# Side-chain replacements in an antibody Fv against a DUF6894 protein

The target, a DUF6894 domain-containing protein from Methylobacterium: MPRRLYRFHCLGGGDAVFDLRGRWLSSIREVRQHADRVALGLMTGVGSQDWTVWAVDVRDAAGRPVLFRAFTAVRVDGERA

The starting Fv: VH: QVQLQESGPGLVKPSETLSLTCTVSGFSVAGYDFHWVRQAPGKGLEWLGVILSEGNTDYNTPFTSRLTISVDTSKNQFSLKLSSVTAADTAVYYCARQLFGPIDHWGQGTLVTVSS VL: EIVLTQSPDFQSVTPKEKVTITCRASQSVGLLLHWYQQKPDQSPKLLIKHASTLESGIPSRFSGSGSGTDFTLTINSLEAEDAATYYCQQDKNYPWTFGQGTKLEIK

Predicted complex (target, then binder):
Amino acid sequence: MPRRLYRFHCLGGGDAVFDLRGRWLSSIREVRQHADRVALGLMTGVGSQDWTVWAVDVRDAAGRPVLFRAFTAVRVDGERA
Amino acid sequence: QVQLQESGPGLVKPSETLSLTCTVSGFSVAGYDFHWVRQAPGKGLEWLGVILSEGNTDYNTPFTSRLTISVDTSKNQFSLKLSSVTAADTAVYYCARQLFGPIDHWGQGTLVTVSS
Amino acid sequence: EIVLTQSPDFQSVTPKEKVTITCRASQSVGLLLHWYQQKPDQSPKLLIKHASTLESGIPSRFSGSGSGTDFTLTINSLEAEDAATYYCQQDKNYPWTFGQGTKLEIK
């Protein structure tokens, strides 16, 4: 149950938004939920653009892959994919 | 466009509870972390605390016994309550949003004066 | 708690000059150091994120450098509208902290 540091990088079409701070979480369920929140935050907070090639690339503190979450798999409230 | 707007009483009596609301527009409160920061007149910026998108809070040490930050997703609002105020709590109060980088948007700020 | 100490507290400067403001952290913050500008009666505005990355819409005369404990904000060729108070801020650890501020005035 210890908290571990994860980073939630967003990648798409040769562009990237790197998560330099990271977030301390204690389960893979929390990691997946946060990845979805990050994707929703970008899609709703940056305005309309083509998100179809974007994903959240979640890494642990050592840089090892943990989870890859396509933006298209995440639904924005009141929006259709 | 993204906007945050603080609202609440501009005058609060000593020993009472300061209560502020931040109303957001142009985005949903879900998915973001929200901060409160204050600035006493003529002074620097002081971080008060955060409510994380999953609902957990973290408060600056001097405020752990007096501060509550909460969110109301149905109203697209988040709020601050600071109990037992004194003149030292007179400040401009800012709400602010964050995804995972630094704070990217600030409210306009609202002055709260604590006076008899 | 990570204390951020800025230098100088105040500087009176001439337009077109280069201005350098420093921020020293009491312990390493890596690259998790950000710079804000605040004009009188306005909200803070993000200038530089992660030590050196210019925020969108900020003029290229602003730059940042440093890592760990020693950071610098530079304004190359100061303009009149740059008269403001500048704050560094770290988000490596809670509580988040700000430097005490550096006020720039135009001569």
């Amino acid at each position: 149950m210890p908290r571990r540091l994860y980073r939630f990088h967003c990648l798409g079409g040769g562009d990237a938004v790197f998560d330099l701070r990271g977030r301390w979480l204690s389960s893979i369920r929390e990691v997946r939920q946060h990845a979805d929140r990050v994707a929703l935050g970008l899609m709703t907070g940056v305005g309309s653009q083509d998100w179809t090639v974007w994903a959240v690339d979640v890494r642990d503190a050592a840089g090892r892959p943990v989870l890859f979450r396509a933006f298209t798999a995440v639904r924005v409230d009141g929006e259709r994919a | 466009q993204v906007q945050l707007q603080e609202s609440g009483p501009g005058l609060v009596k000593p020993s009472e509870t300061l209560s502020l609301t931040c109303t957001v527009s142009g985005f949903s409160v879900a998915g973001y972390d929200f901060h409160w920061v204050r600035q006493a007149p003529g002074k620097g910026l002081e971080w008060l605390g955060v409510i994380l998108s999953e609902g957990n809070t973290d408060y600056n040490t001097p405020f752990t016994s007096r501060l509550t930050i909460s969110v109301d997703t149905s109203k697209n609002q988040f709020s601050l309550k600071l109990s037992s105020v004194t003149a030292a709590d007179t400040a401009v109060y800012y709400c602010a949003r964050q995804l995972f980088g630094p704070i990217d948007h600030w409210g306009q700020g609202t002055l709260v004066t604590v006076s008899s | 708690e990570i204390v951020l100490t800025q230098s100088p507290d105040f500087q009176s400067v001439t337009p077109k000059e280069k201005v350098t403001i420093t921020c020293r952290a009491s312990q390493s913050v890596g690259l998790l150091l950000h710079w804000y500008q605040q004009k009188p009666d306005q909200s803070p505005k993000l200038l530089i994120k992660h030590a050196s990355t210019l925020e969108s819409g900020i003029p290229s005369r602003f730059s940042g450098s440093g890592s760990g404990t020693d950071f610098t904000l530079t304004i190359n060729s100061l303009e009149a509208e740059d008269a403001a108070t500048y704050y560094c801020q770290q988000d490596k650890n809670y509580p988040w902290t700000f430097g005490q501020g550096t006020k720039l005035e135009i001569k």

The site has two parts: a target helix carrying R37, V38, L40, G41 and L42, and a strand-and-loop segment running from V17 to R23. Both mix nonpolar surface with arginines.

Antibody residues are marked HC (heavy chain) or LC (light chain), and unmarked residues belong to the target. Numbering is sequential along each chain. All structures and binding effects described here are computed, not measured. Each candidate is compared with the baseline, the best design up to that point.

## 1. HC G31Y

The calculation strongly favors HC G31Y, in CDR-H1. Glycine only grazes R37, whereas tyrosine lies against L40 and G41. Because G41 has no side chain, it probably leaves a flat patch of helix that a ring can cover. This candidate becomes the baseline.

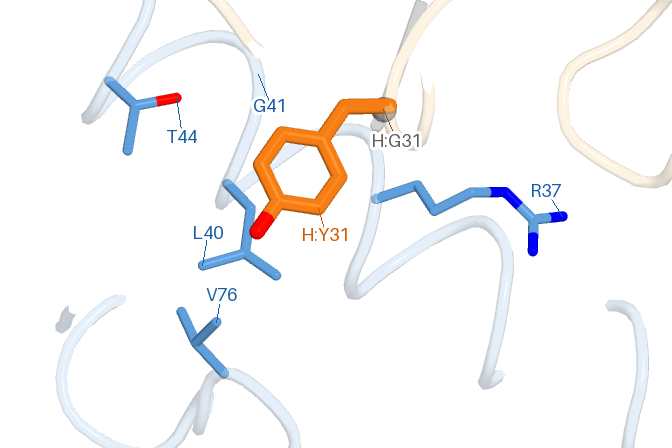
HC G31Y near R37, L40 and G41, with the old residue gray, the new one orange and target residues blue. The close-ups each come from a single predicted structure, whose polar contacts are dashed; a bond that most other predictions lack is treated as absent in the text.

## 2. HC E54W

HC E54W, in CDR-H2, is disfavored. Glutamate forms salt bridges with R23 and R37. Tryptophan instead rests against these arginines, L25 and H34, while HC L52 loses its contact with R23. Added bulk appears to be a poor exchange for negative charge here.

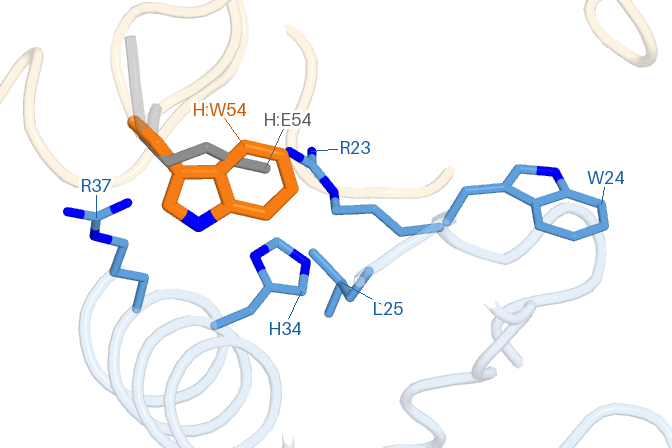
HC E54W among R23, L25, H34 and R37.

## 3. HC L52N

The calculation disfavors the CDR-H2 replacement HC L52N. Leucine leans on R23, which asparagine scarcely reaches. Arginine has a hydrocarbon stem as well as a charged tip, and a small polar amide probably covers it less well.

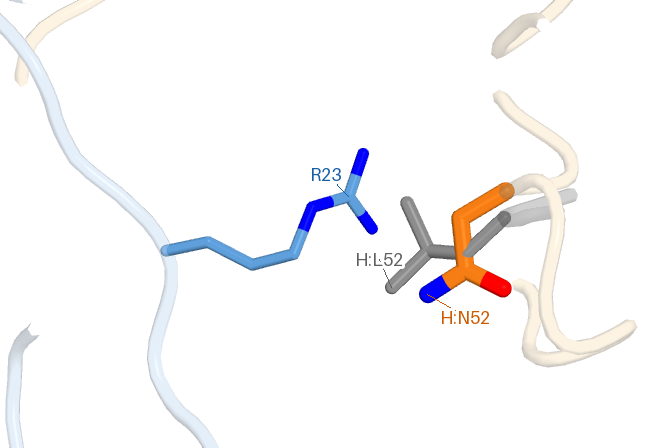
HC L52N beside R23.

## 4. HC Q98I

HC Q98I, in CDR-H3, is neutral in the calculation. Both side chains merely brush R21, so the change in polarity has little contact to act on. The baseline keeps glutamine.

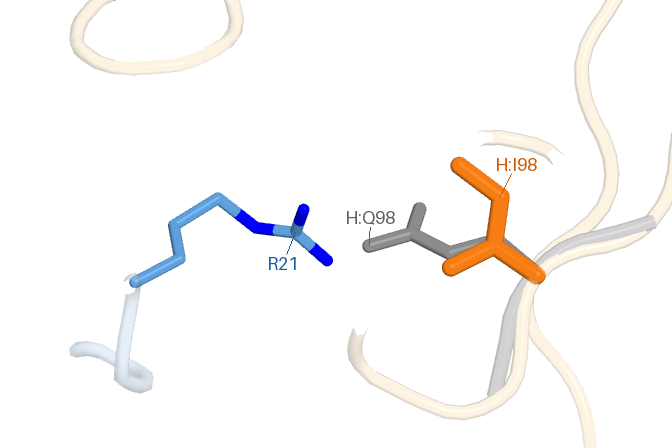
HC Q98I beside R21.

## 5. HC L99V

At the next CDR-H3 position, HC L99V is disfavored. Leucine reaches G41 and L42, but valine, one carbon shorter, makes no lasting target contact. HC Y31 also loses its contact with G41, suggesting that leucine helps seat both loops on the helix.

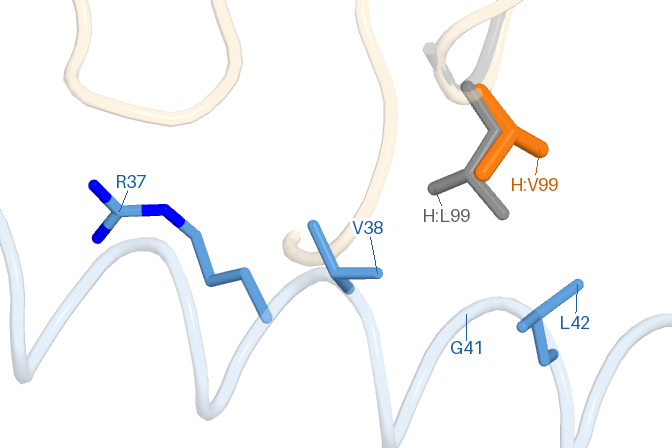
HC L99V with R37, V38, G41 and L42.

## 6. HC Y31W and LC H50V

Together, HC Y31W and the CDR-L2 replacement LC H50V are disfavored. The Fv shifts on the target. Tryptophan leaves L40 and G41 for D36, R37 and V76, with a backbone hydrogen bond to R37, while valine gives up histidine's contact with L20.

HC Y32 separates from G41, and the R37 salt bridge passes from HC E54 to HC D33. The cost of this rearrangement cannot be assigned to either replacement alone.

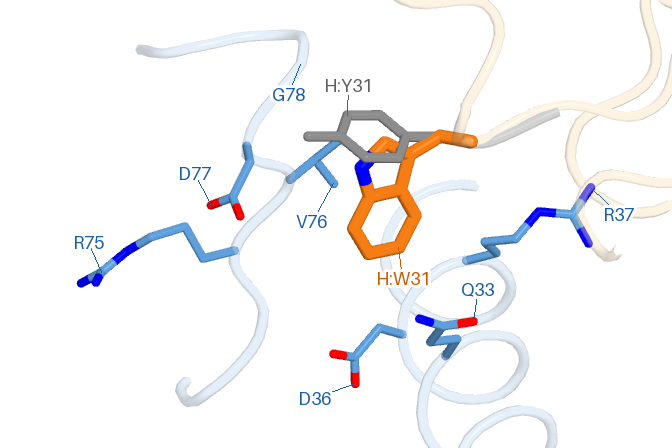
HC Y31W near D36, R37 and V76, with the old binder superimposed on the new pose.

## 7. HC L52I

HC L52I is disfavored by the calculation. Isoleucine largely loses leucine's contact with R23, although HC S53 gains a hydrogen bond to R23 and HC E54 settles against R37. Taken with candidate 3, this suggests that leucine's shape matters and hydrophobicity alone is insufficient.

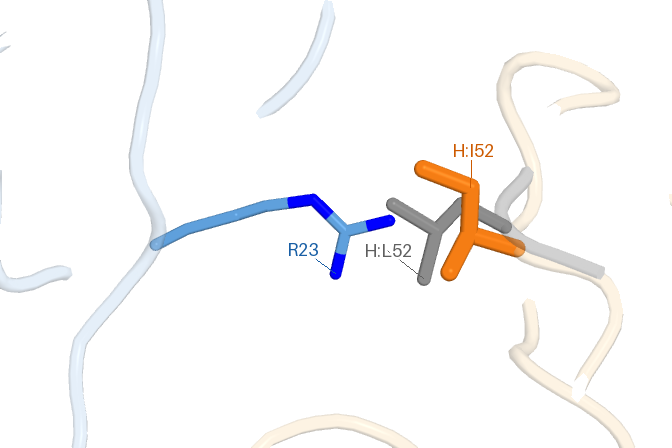
HC L52I beside R23.

## 8. LC L31W

In CDR-L1, the calculation disfavors LC L31W. Tryptophan sits against L20, which the original leucine only skims. The contacts do not explain why this candidate fares worse.

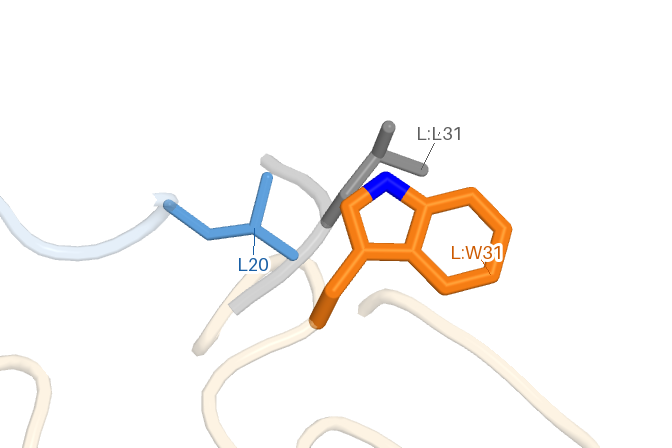
LC L31W beside L20.

## 9. LC W96Y

The CDR-L3 replacement LC W96Y is favored. Tyrosine makes less contact with R21 than tryptophan does, but the heavy chain gains elsewhere: HC Y31 meets R37, HC L99 meets V38, and HC R97 hydrogen-bonds to the G45 backbone. The smaller ring may let the Fv settle closer to the helix. It joins HC G31Y in the baseline.

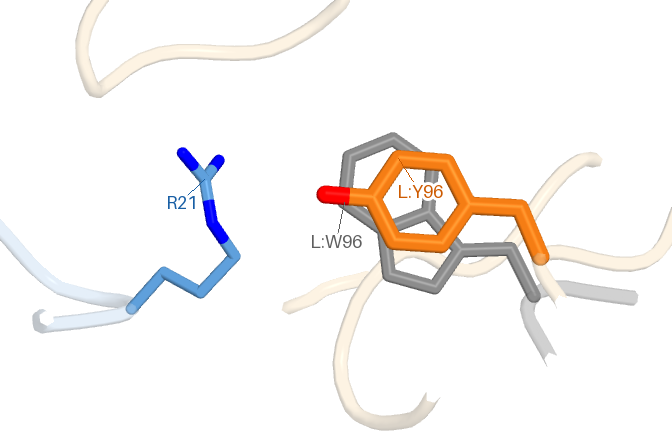
LC W96Y beside R21.

## 10. HC A30S

The calculation neither favors nor disfavors HC A30S, in CDR-H1. Alanine and serine both lie at the fringe of R37, and the added hydroxyl finds no steady target partner. Alanine stays.

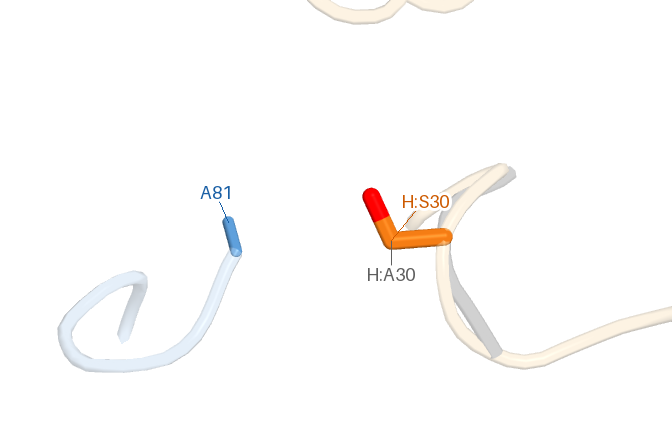
HC A30S with target A81.

## 11. HC Y31N and HC R97N

Pairing HC Y31N with the CDR-H3 replacement HC R97N is disfavored. HC N31 keeps contact with R37 but not L40 or G41, and HC N97 lacks the hydrogen bond to G45. HC Y32 also releases G41, and HC L99 trades L42 for R37. The shorter side chains seem to loosen the hold on the helix, though their separate effects are unknown.

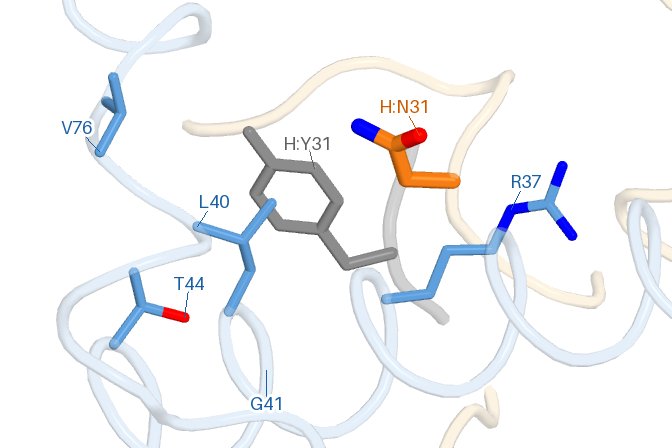
HC Y31N near R37, L40 and G41.

## 12. HC A30S and HC G101D

The calculation disfavors HC A30S combined with HC G101D, in CDR-H3. Serine remains peripheral, while aspartate loses glycine's backbone hydrogen bond to R21. Nearby, HC R97 parts from G45, HC L99 from L42 and HC F100 from C10. Since HC A30S alone is neutral, aspartate is the likelier cause, perhaps by disturbing this version of the loop.

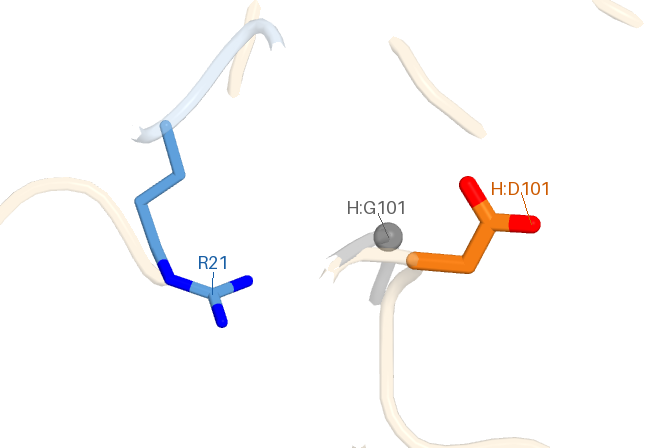
HC G101D beside R21.

## 13. HC D33E and HC Q98W

HC D33E, in CDR-H1, together with HC Q98W is strongly disfavored. Glutamate keeps the salt bridge to R23 and adds one to R21. Tryptophan lies against R21, as glutamine does in this baseline.

R21 gains a hydrogen bond from LC Y96 but loses its salt bridge with LC D91 and its hydrogen bonds to the backbone of HC F100 and HC G101. One or both larger residues may disrupt the arrangement that holds this arginine.

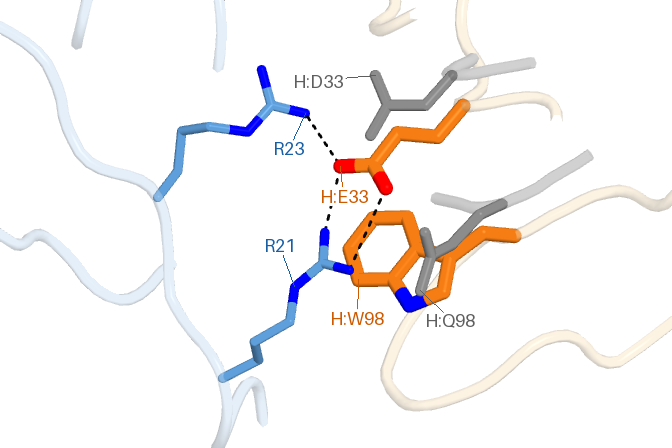
HC D33E and HC Q98W with R21 and R23.

## 14. HC F100L and HC G101D

The calculation favors the adjacent CDR-H3 replacements HC F100L and HC G101D. Leucine retains phenylalanine's contacts with V17, D19 and V38 and its backbone hydrogen bond to R21, but gives up C10 and L42. Aspartate lacks glycine's bond to R21 and only brushes that residue and F18.

These contacts do not account for the gain. Comparison with candidate 12 suggests that the loop accommodates aspartate better beside the smaller leucine. Both replacements enter the baseline.

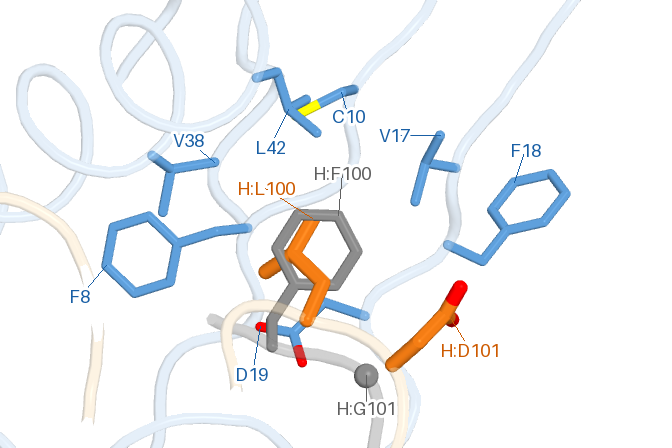
HC F100L and HC G101D with C10, V17, F18, D19, V38 and L42.

## 15. HC E54D

HC E54D makes no clear difference to the calculation. The shorter aspartate loses the salt bridges to R23 and R37 but remains near both. Those bridges thus appear dispensable, and candidate 2 more likely suffers from bulk or loss of charge. Glutamate is retained.

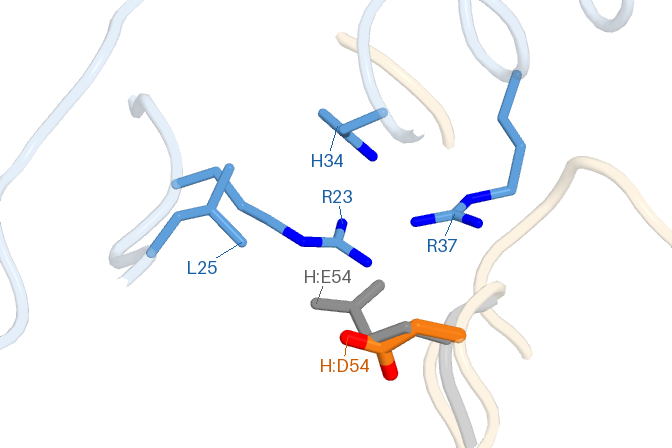
HC E54D among R23, L25, H34 and R37.

## 16. LC Y96F

LC Y96F comes out neutral. In this baseline, tyrosine hydrogen-bonds to R21, whereas phenylalanine simply rests against it. R21 gains a backbone hydrogen bond with LC D91 while losing those with HC L99 and HC L100, along with its contact with HC Q98. The changes may offset one another, and tyrosine stays.

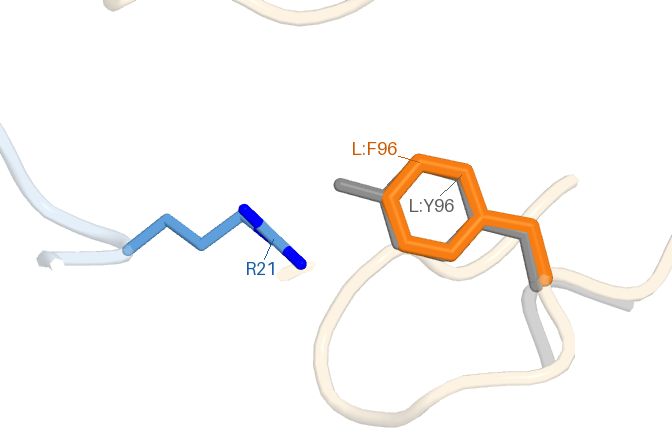
LC Y96F beside R21.

## 17. HC G26Y

The calculation is indifferent to HC G26Y, in CDR-H1. Glycine grazes T44 and G45, and tyrosine grazes only T44. HC Y32 gains a hydrogen bond to T44 as HC R97 loses its bond to G45, and HC S53 replaces HC Y31 against R37. This apparently even exchange is not carried forward.

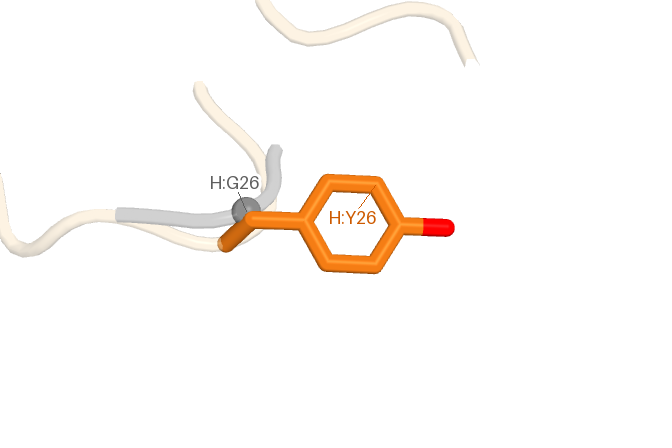
HC G26Y, with no target residue near enough to be drawn.

## 18. HC L100F

HC L100F is strongly disfavored by the calculation. Phenylalanine keeps V17, D19 and V38 and adds F18, but the backbone hydrogen bond to R21 disappears. HC Y31 also loses R37, and HC R97 loses G45. This isolates the benefit of leucine when HC D101 is present, possibly because the ring then fits poorly. Leucine beside HC G101 remains untested.

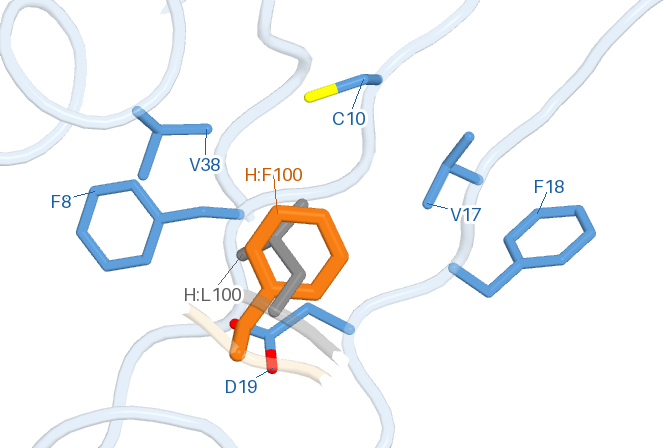
HC L100F with V17, F18, D19 and V38.

## The resulting design and its lessons

Candidate 14 is the best overall. It carries HC G31Y, HC F100L, HC G101D and LC W96Y, is strongly favored over the start, and has a confidently predicted interface.

Its sequences: VH: QVQLQESGPGLVKPSETLSLTCTVSGFSVAYYDFHWVRQAPGKGLEWLGVILSEGNTDYNTPFTSRLTISVDTSKNQFSLKLSSVTAADTAVYYCARQLLDPIDHWGQGTLVTVSS VL: EIVLTQSPDFQSVTPKEKVTITCRASQSVGLLLHWYQQKPDQSPKLLIKHASTLESGIPSRFSGSGSGTDFTLTINSLEAEDAATYYCQQDKNYPYTFGQGTKLEIK

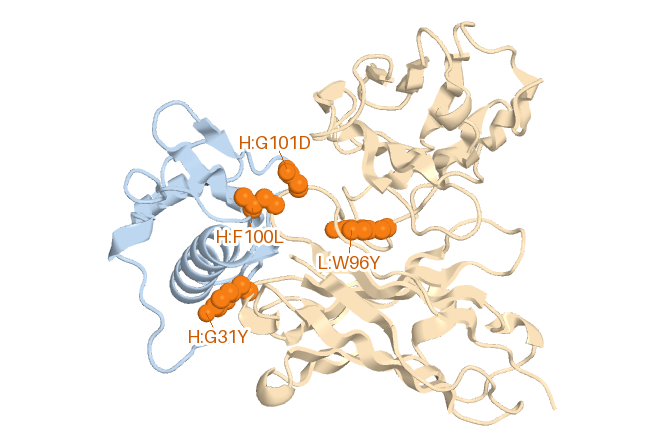
The final complex, with the target pale blue, the binder pale orange and side chains that differ from the start as orange spheres.

Along the target helix, the predictions favor tyrosine at HC 31 over R37, L40 and G41, and leucine at HC 99 reaching V38, G41 and L42. HC Y32 and HC R97 add hydrogen bonds to the helix backbone. Beside V17, D19 and V38, leucine at HC 100 and aspartate at HC 101 are favored as a pair.

Around R23 and R37, the modelled interface combines leucine at HC 52, hydrogen bonds from HC S53, and acidic residues at HC 33 and HC 54, with either acid accepted at the latter. R21 is held by LC D91 and the CDR-H3 backbone, with tyrosine or phenylalanine suitable at LC 96. LC L32 and LC H50 cover the neighboring L20.

The predictions weigh against shortening HC L99, putting asparagine or isoleucine at HC 52, placing HC F100 beside HC D101, and enlarging HC 33 and HC 98 together. Every candidate that introduces tryptophan is disfavored, alone or in combination. Overall, they favor side chains that cover the helix without crowding the target's arginines.